# Nanobody substitutions at the interface with Gimesia CutA

The target is the divalent-cation tolerance protein CutA from Gimesia: MSIITTGHIFLKRPYEVANATALKQVLQEQGGELHGSSDERYWELIKHQLIITIKVQPITELLDQCQTELSLLGLAPDDVPEVITVEGLMESIDLCQSITDQLASSLAGVTGGAEHCH

The starting binder is a nanobody (VHH): QVQLVETGGGLVQPGGSLRLSCTASGFTFSSFAMNWVRQAPGKGLEWLSGIFPLSGAAYYVDSVKGRFTISRDNAKNTLYLQMNSLQPDDTAVYFCARPKKRDLNFDPDDTYWGQGTQVTVSS

A model of the two together, with the target as the first chain:
């Protein structure tokens, strides 16, 4: 378990009903087996024997992991209260990138925007 | 406070089986991925297996696939490792582990640890 692929989507607003609904819809549209936590902040998606996790956390929990991407985007942590992390093993890199791109696109117009690095 | 307590270790002959258990407290067990990690005498830590909290999907390092089975019972706050076809090089202290921040990236510094249980495979 030494190689993982990670995508981040930085939300410019707190995680709330509108962006939670958009996130769930994107995940449901992937097909496969989807499991969500009761607070809708953690998801496991299983598709073609690949498992992808999707987690919504305050940026303060992930500052070390996100500093380079925030710098590339010109964002301060105060600008992005929440981050969505899409993660899987390297064999799932194409699926992870696809889900990350779809989430970023869907969320860009819902709650004052979202940003991600390719 | 997060607590993880492993049991079920012991002495077993080559080819034998053991089942390890880990009882968790101090956190919502059903919300966290869990791992088994071992440390052989004089060696570094070796991650063995992980299991996701919602789906129960499990994954393994290649050296234990087919021999070891990770499972969890969220109602009992308990993680299990069934170990079959044990060989002398499986001798180690086996640790139950919970990530602090990230579910997939095993990082010893980002991990809550149990005390470990000794498994010795010897004729």
């Amino acid at each position: 378990m030494s190689i993982i692929t990670t995508g981040h989507i930085f939300l410019k607003r707190p995680y709330e009903v509108a962006n939670a609904t958009a996130l769930k819809q994107v995940l449901q549209e992937q097909g496969g087996e989807l499991h969500g936590s009761s607070d809708e902040r953690y998801w496991e998606l299983i598709k073609h024997q690949l498992i992808i996790t999707i987690k919504v956390q305050p940026i303060t929990e992930l500052l070390d992991q996100c500093q380079t991407e925030l710098s590339l985007l010109g964002l301060a942590p105060d600008d992005v209260p929440e981050v969505i992390t899409v993660e899987g093993l390297m064999e799932s890199i194409d699926l992870c990138q696809s889900i990350t791109d779809q989430l970023a696109s869907s969320l860009a117009g819902v709650t004052g925007g979202a940003e991600h690095c390719h | 406070q997060v607590q993880l307590v492993e049991t079920g270790g012991g002495l077993v002959q080559p080819g034998g089986s053991l089942r390890l258990s880990c009882t968790a407290s101090g956190f919502t067990f059903s919300s966290f991925a869990m791992n088994w990690v071992r440390q052989a005498p004089g060696k570094g830590l070796e991650w063995l297996s992980g299991i996701f909290p919602l789906s129960g999907a499990a994954y393994y390092v290649d050296s234990v696939k087919g021999r070891f089975t990770i499972s969890r019972d969220n109602a009992k706050n308990t993680l299990y490792l069934q170990m079959n076809s044990l060989q002398p090089d499986d001798t180690a202290v086996y640790f139950c582990a919970r990530p602090k921040k990230r579910d997939l990236n095993f990082d010893p510094d980002d991990t809550y640890w149990g005390q470990g249980t000794q498994v010795t495979v010897s004729s």

The site lies mostly on the target's strands. The binder's CDR2 loop sits against target His35, Tyr42, Glu44, Ile51 and Thr53, while CDR3 reaches target Ile4, Lys55, Glu87 and Gly88. Residues are numbered sequentially, without an antibody scheme.

All structures and outcomes here are computed, and none is measured. Each mutant is made from the running best, initially the starting binder.

## Leu54→Val/Asp103→Tyr

Predicted binding after Leu54→Val/Asp103→Tyr is worse than that of the starting binder. In CDR2, the shorter valine keeps the backbone hydrogen bond to target Glu44 but no longer reaches Gly36. In CDR3, tyrosine trades a salt bridge with target Lys55 for packing against Lys55 and Glu87. Either substitution could be responsible.

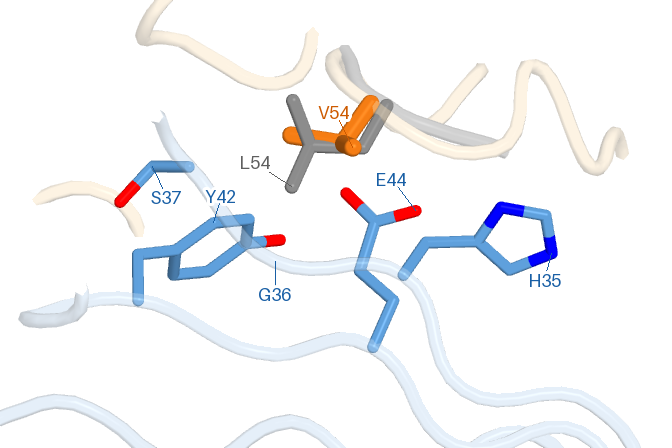
Leu54→Val, with the old side chain gray, the new one orange, and target His35, Gly36, Ser37, Tyr42 and Glu44 blue. Dashes in these pictures mark polar contacts in a single prediction; the text counts only contacts that most of the models share.

## Arg102→Glu/Asp103→Gly

Arg102→Glu/Asp103→Gly is predicted to enhance affinity and becomes the running best. Arg102 has no stable target contact, whereas Glu102 lies against target Tyr42 and forms a backbone hydrogen bond to Lys55. Gly103 gives up the Lys55 salt bridge and only grazes Tyr42, while binder Ala57 gains target Ile46. Glycine may let CDR3 settle differently, though neither substitution is tested alone.

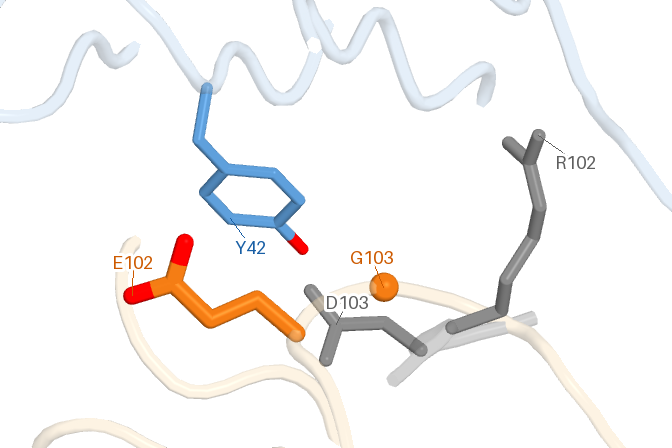
Arg102→Glu/Asp103→Gly beside target Tyr42, with the old binder laid onto the new pose.

## Gly103→Ser

The binder carrying Gly103→Ser underperforms the running best in modelled binding. Serine brushes target Ile4 and Glu87 instead of Tyr42. Binder Leu104 gains packing and a backbone hydrogen bond with target Glu87, and binder Asn105 meets Ile4. These gains do not explain the decline, which may reflect a loop shape that prefers glycine.

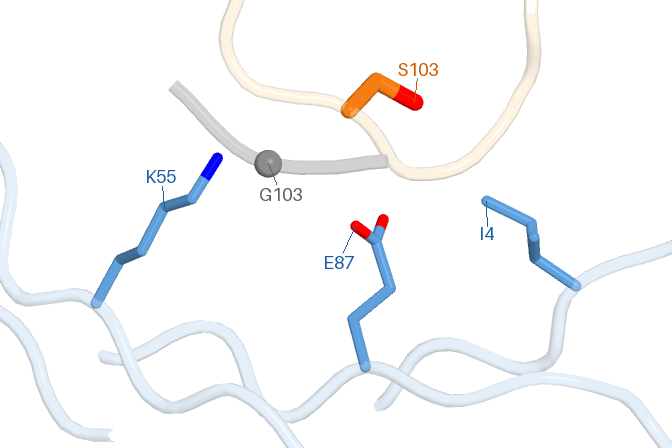
Gly103→Ser near target Ile4, Lys55 and Glu87, with the old binder laid onto the new pose.

## Ser55→Tyr

Computed binding after Ser55→Tyr is far worse than that of the running best. This CDR2 serine nestles among target His35, Glu44 and Ile46, hydrogen bonding to Glu44 through both backbone and side chain. The mutant cannot be placed reliably, but a bulky ring probably does not fit where the small hydroxyl does.

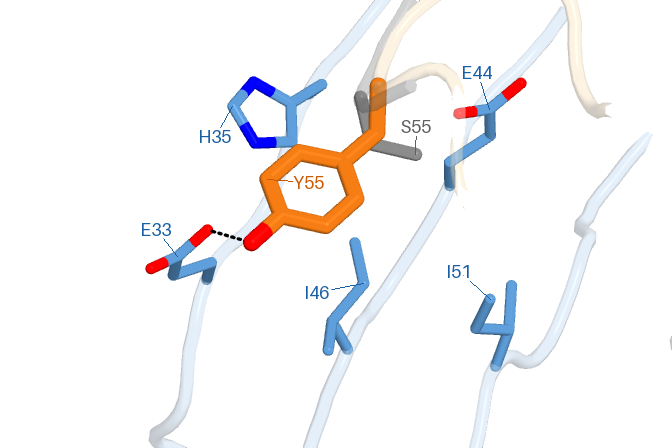
Ser55→Tyr with target His35, Glu44 and Ile46.

## Pro53→His/Leu54→Tyr

Pro53→His/Leu54→Tyr is predicted to reduce affinity relative to the running best. Histidine, like proline, makes only glancing contact. Tyr54 loses leucine's contact with target His35 and its backbone hydrogen bond to Glu44. Those losses may outweigh a new salt bridge from binder Lys65 to target Glu91 and packing of binder Leu104 against target Glu87.

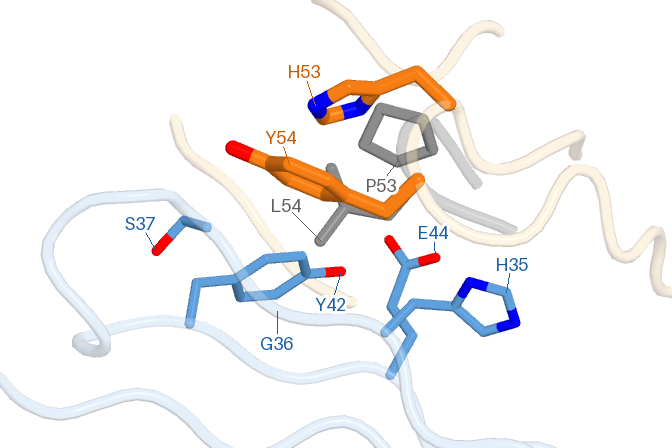
Pro53→His/Leu54→Tyr with target His35, Gly36, Ser37, Tyr42 and Glu44.

## Phe52→Tyr/Glu102→Arg/Asp110→Met

With Phe52→Tyr/Glu102→Arg/Asp110→Met, the binder outperforms the running best in predicted binding and replaces it. Tyr52 covers target Glu44, Ile51 and Thr53 as phenylalanine does. The restored Arg102, now beside Gly103, keeps the contacts with target Tyr42 and Lys55 and adds a salt bridge to Asp39, which glutamate would repel. Position 110 has no lasting target contact before or after. The charge pairing is a plausible contributor, but its effect is not isolated.

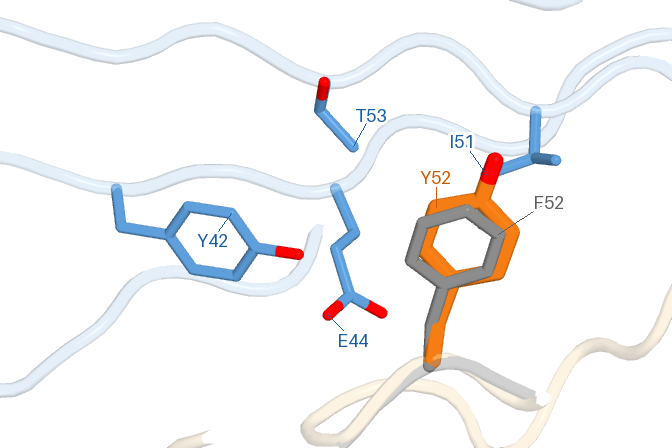
Phe52→Tyr with target Tyr42, Glu44, Ile51 and Thr53.

## Phe106→Arg

Binding after Phe106→Arg is expected to be far worse than that of the running best. This CDR3 phenylalanine rests on target Ile3, Ile4 and Leu89, while arginine merely skims Ile4 and Leu89. A charge may suit this hydrophobic patch poorly, or it may disturb the loop itself.

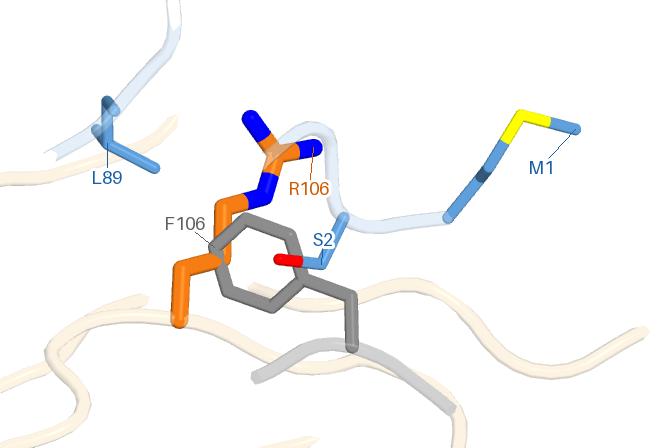
Phe106→Arg near target Met1, Ser2 and Leu89, with the old binder laid onto the new pose.

## Gly103→Phe

Gly103→Phe is predicted to lower affinity compared with the running best. The ring packs against target Tyr42 and Lys55, where glycine hardly engages, but binder Arg102 loses its hold on target Asp39 and Tyr42. The added bulk appears to displace its neighbor.

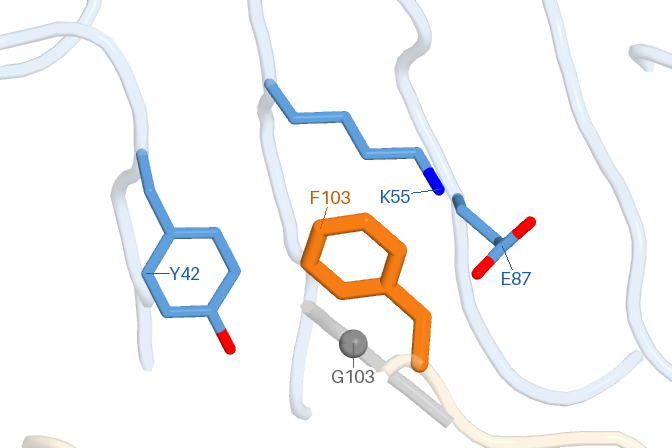
Gly103→Phe with target Tyr42, Lys55 and Glu87.

## Tyr52→Val

The Tyr52→Val mutant roughly matches the running best in computed binding and is not carried forward. Valine retains target Glu44 and Ile51 but loses Thr53. Binder Tyr59 gains target Ile51, and binder Leu104 gains Glu87 and Gly88, perhaps compensating. An aromatic ring at position 52 seems dispensable.

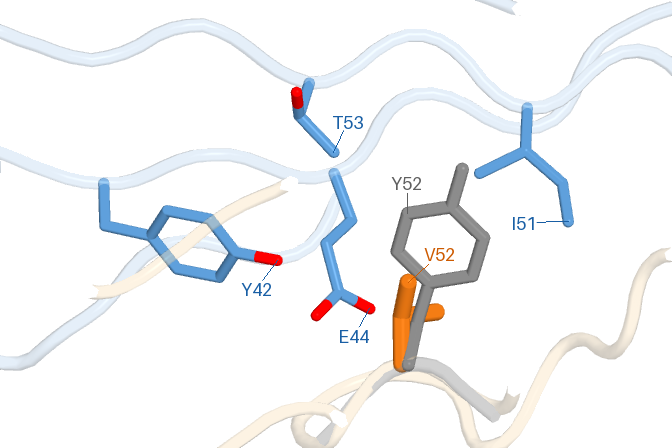
Tyr52→Val with target Tyr42, Glu44, Ile51 and Thr53.

## Arg102→Pro

Modelled binding after Arg102→Pro is far worse than that of the running best. The backbone hydrogen bond to target Lys55 survives, but the Asp39 salt bridge and Tyr42 packing disappear. Proline's rigid ring may also restrict the loop unfavorably.

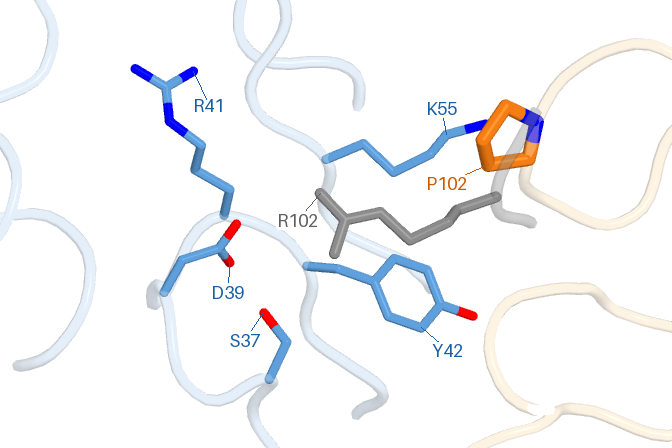
Arg102→Pro with target Asp39, Tyr42 and Lys55.

## Tyr52→Leu

Tyr52→Leu is predicted to enhance affinity and becomes the running best. Leucine keeps target Glu44 and Thr53 but leaves Ile51, which binder Tyr59 and Leu104 now contact. Framework Trp47 gains target Met1, while binder Phe106 loses Ile4. Leucine may be compact enough to admit its neighbors while, unlike valine, still reaching Thr53.

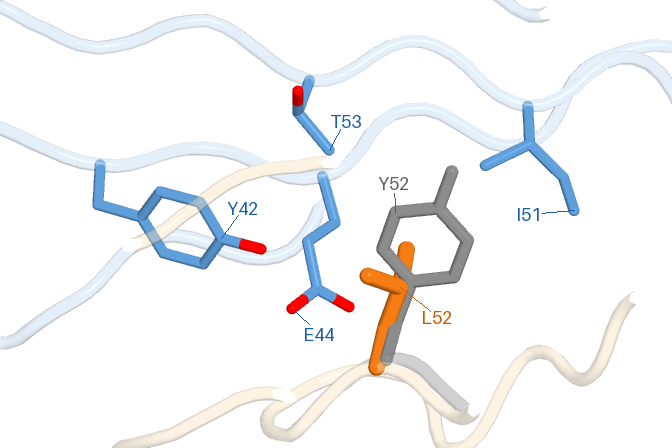
Tyr52→Leu with target Tyr42, Glu44, Ile51 and Thr53.

## Ala57→Lys

The binder carrying Ala57→Lys is about level with the running best in predicted binding, so alanine stays. Both residues lie against target Ile46 and Ile51. Lysine's hydrocarbon stem presumably stands in for the methyl group, and its charge finds no partner.

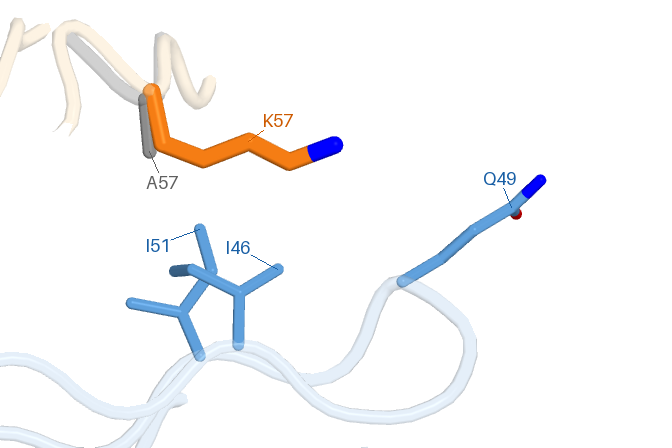
Ala57→Lys with target Ile46, Gln49 and Ile51.

## Leu52→Asp/Ala57→Ser/Lys101→Ile

Computed binding after Leu52→Asp/Ala57→Ser/Lys101→Ile is far worse than that of the running best. No reliable pose emerges, so only the old contacts offer clues. Aspartate would put a negative charge beside target Glu44, and serine a polar group against Ile46 and Ile51. Isoleucine cannot reproduce the hydrogen bond from Lys101 to the backbone of target Glu61. These effects cannot be separated.

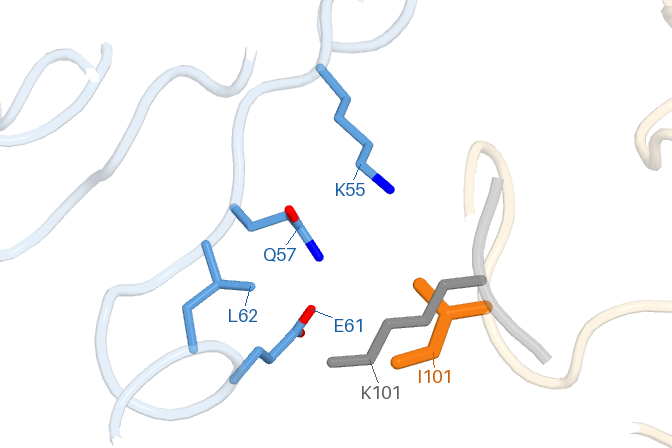
Lys101→Ile near target Lys55, Gln57, Glu61 and Leu62, with the mutant laid onto the earlier pose.

## Tyr59→Trp/Arg102→Thr

Tyr59→Trp/Arg102→Thr is predicted to roughly preserve affinity, leaving the running best unchanged. Tryptophan covers target Ile51 and Leu89 as tyrosine does. Threonine loses the salt bridge to target Asp39 but keeps the Tyr42 packing and the backbone bond to Lys55. The bridge may therefore be optional, unless tryptophan offsets its loss.

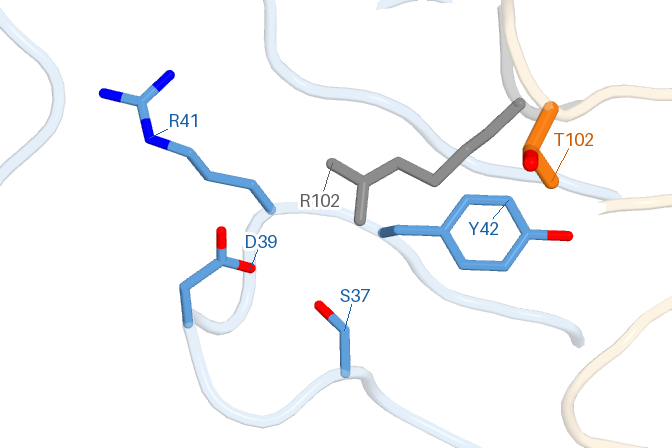
Arg102→Thr with target Ser37, Asp39, Arg41 and Tyr42.

## Leu52→Phe/Phe106→Arg

The Leu52→Phe/Phe106→Arg mutant falls far below the running best in modelled binding. Phe52 regains target Ile51, but binder Trp47, Leu54 and Ala57 lose target Met1, Ser37 and Ile51, respectively. Arg106 meets target Ile3, whereas Phe106 by now has no persistent target contact. Arginine here again accompanies a large drop, so the phenylalanine may help shape CDR3, although the substitution at 52 could also contribute.

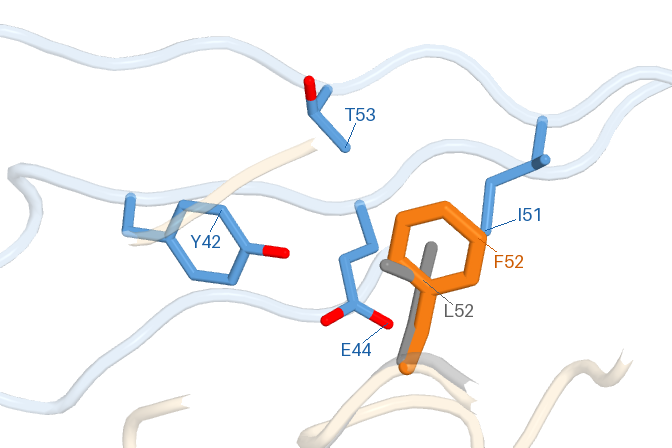
Leu52→Phe with target Tyr42, Glu44, Ile51 and Thr53.

## Leu104→Ile

Predicted binding after Leu104→Ile is on par with that of the running best, and leucine is retained. Both isomers contact target Ile51, Thr53 and Glu87. Isoleucine exchanges Gly88 for Leu89 and lacks the backbone hydrogen bond to Glu87, suggesting that hydrophobic bulk matters more here than exact shape.

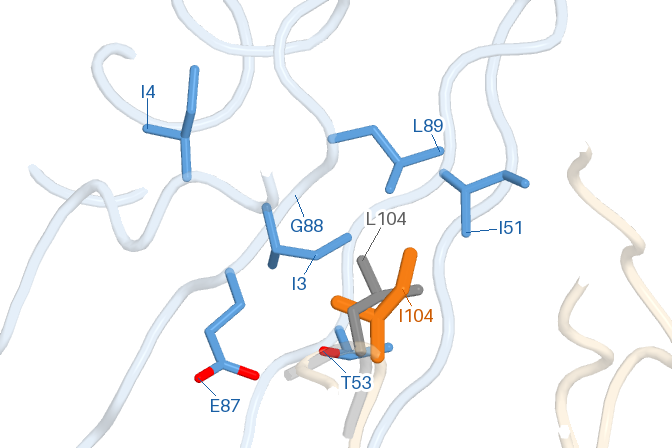
Leu104→Ile with target Ile51, Thr53, Glu87, Gly88 and Leu89.

## The final design and what the target favors

The overall best is the Tyr52→Leu mutant, which differs from the start by Phe52→Leu/Asp103→Gly/Asp110→Met. It is predicted to bind far better than the starting binder, and its interface is modelled with confidence.

Final sequence: QVQLVETGGGLVQPGGSLRLSCTASGFTFSSFAMNWVRQAPGKGLEWLSGILPLSGAAYYVDSVKGRFTISRDNAKNTLYLQMNSLQPDDTAVYFCARPKKRGLNFDPDMTYWGQGTQVTVSS

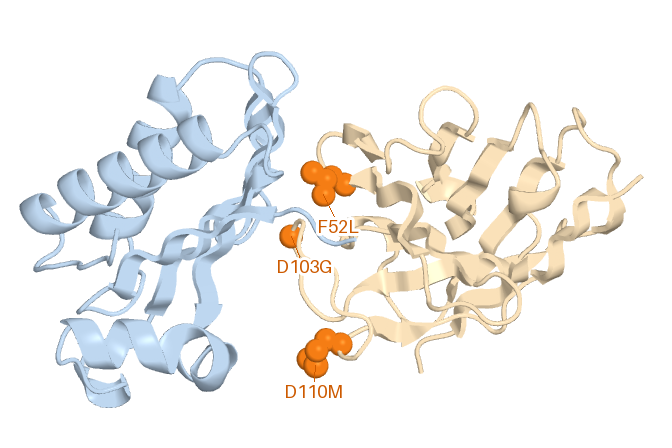
The final complex, with the target pale blue, the binder pale orange and side chains that differ from the start as orange spheres.

In CDR2, the predictions favor Leu54 and a small Ser55, both hydrogen bonded to target Glu44, and a medium aliphatic residue at 52. Binder Ala57, an aromatic residue at 59, and leucine or isoleucine at 104 cover the hydrophobic surface around target Ile51.

In CDR3, they favor glycine at 103 and a residue at 102 that lies against target Tyr42 while keeping the backbone bond to Lys55. Arginine does both and also reaches Asp39. Binder Lys101 and Asn105 add hydrogen bonds to target Glu61 and Glu87, though neither is tested alone. Met110 has no demonstrated role.

The predictions disfavor tyrosine at 55, proline at 102, serine or phenylalanine at 103, and arginine in place of Phe106. Aspartate at 52 and replacements for Leu54 also look unfavorable, though that evidence comes only from combined substitutions.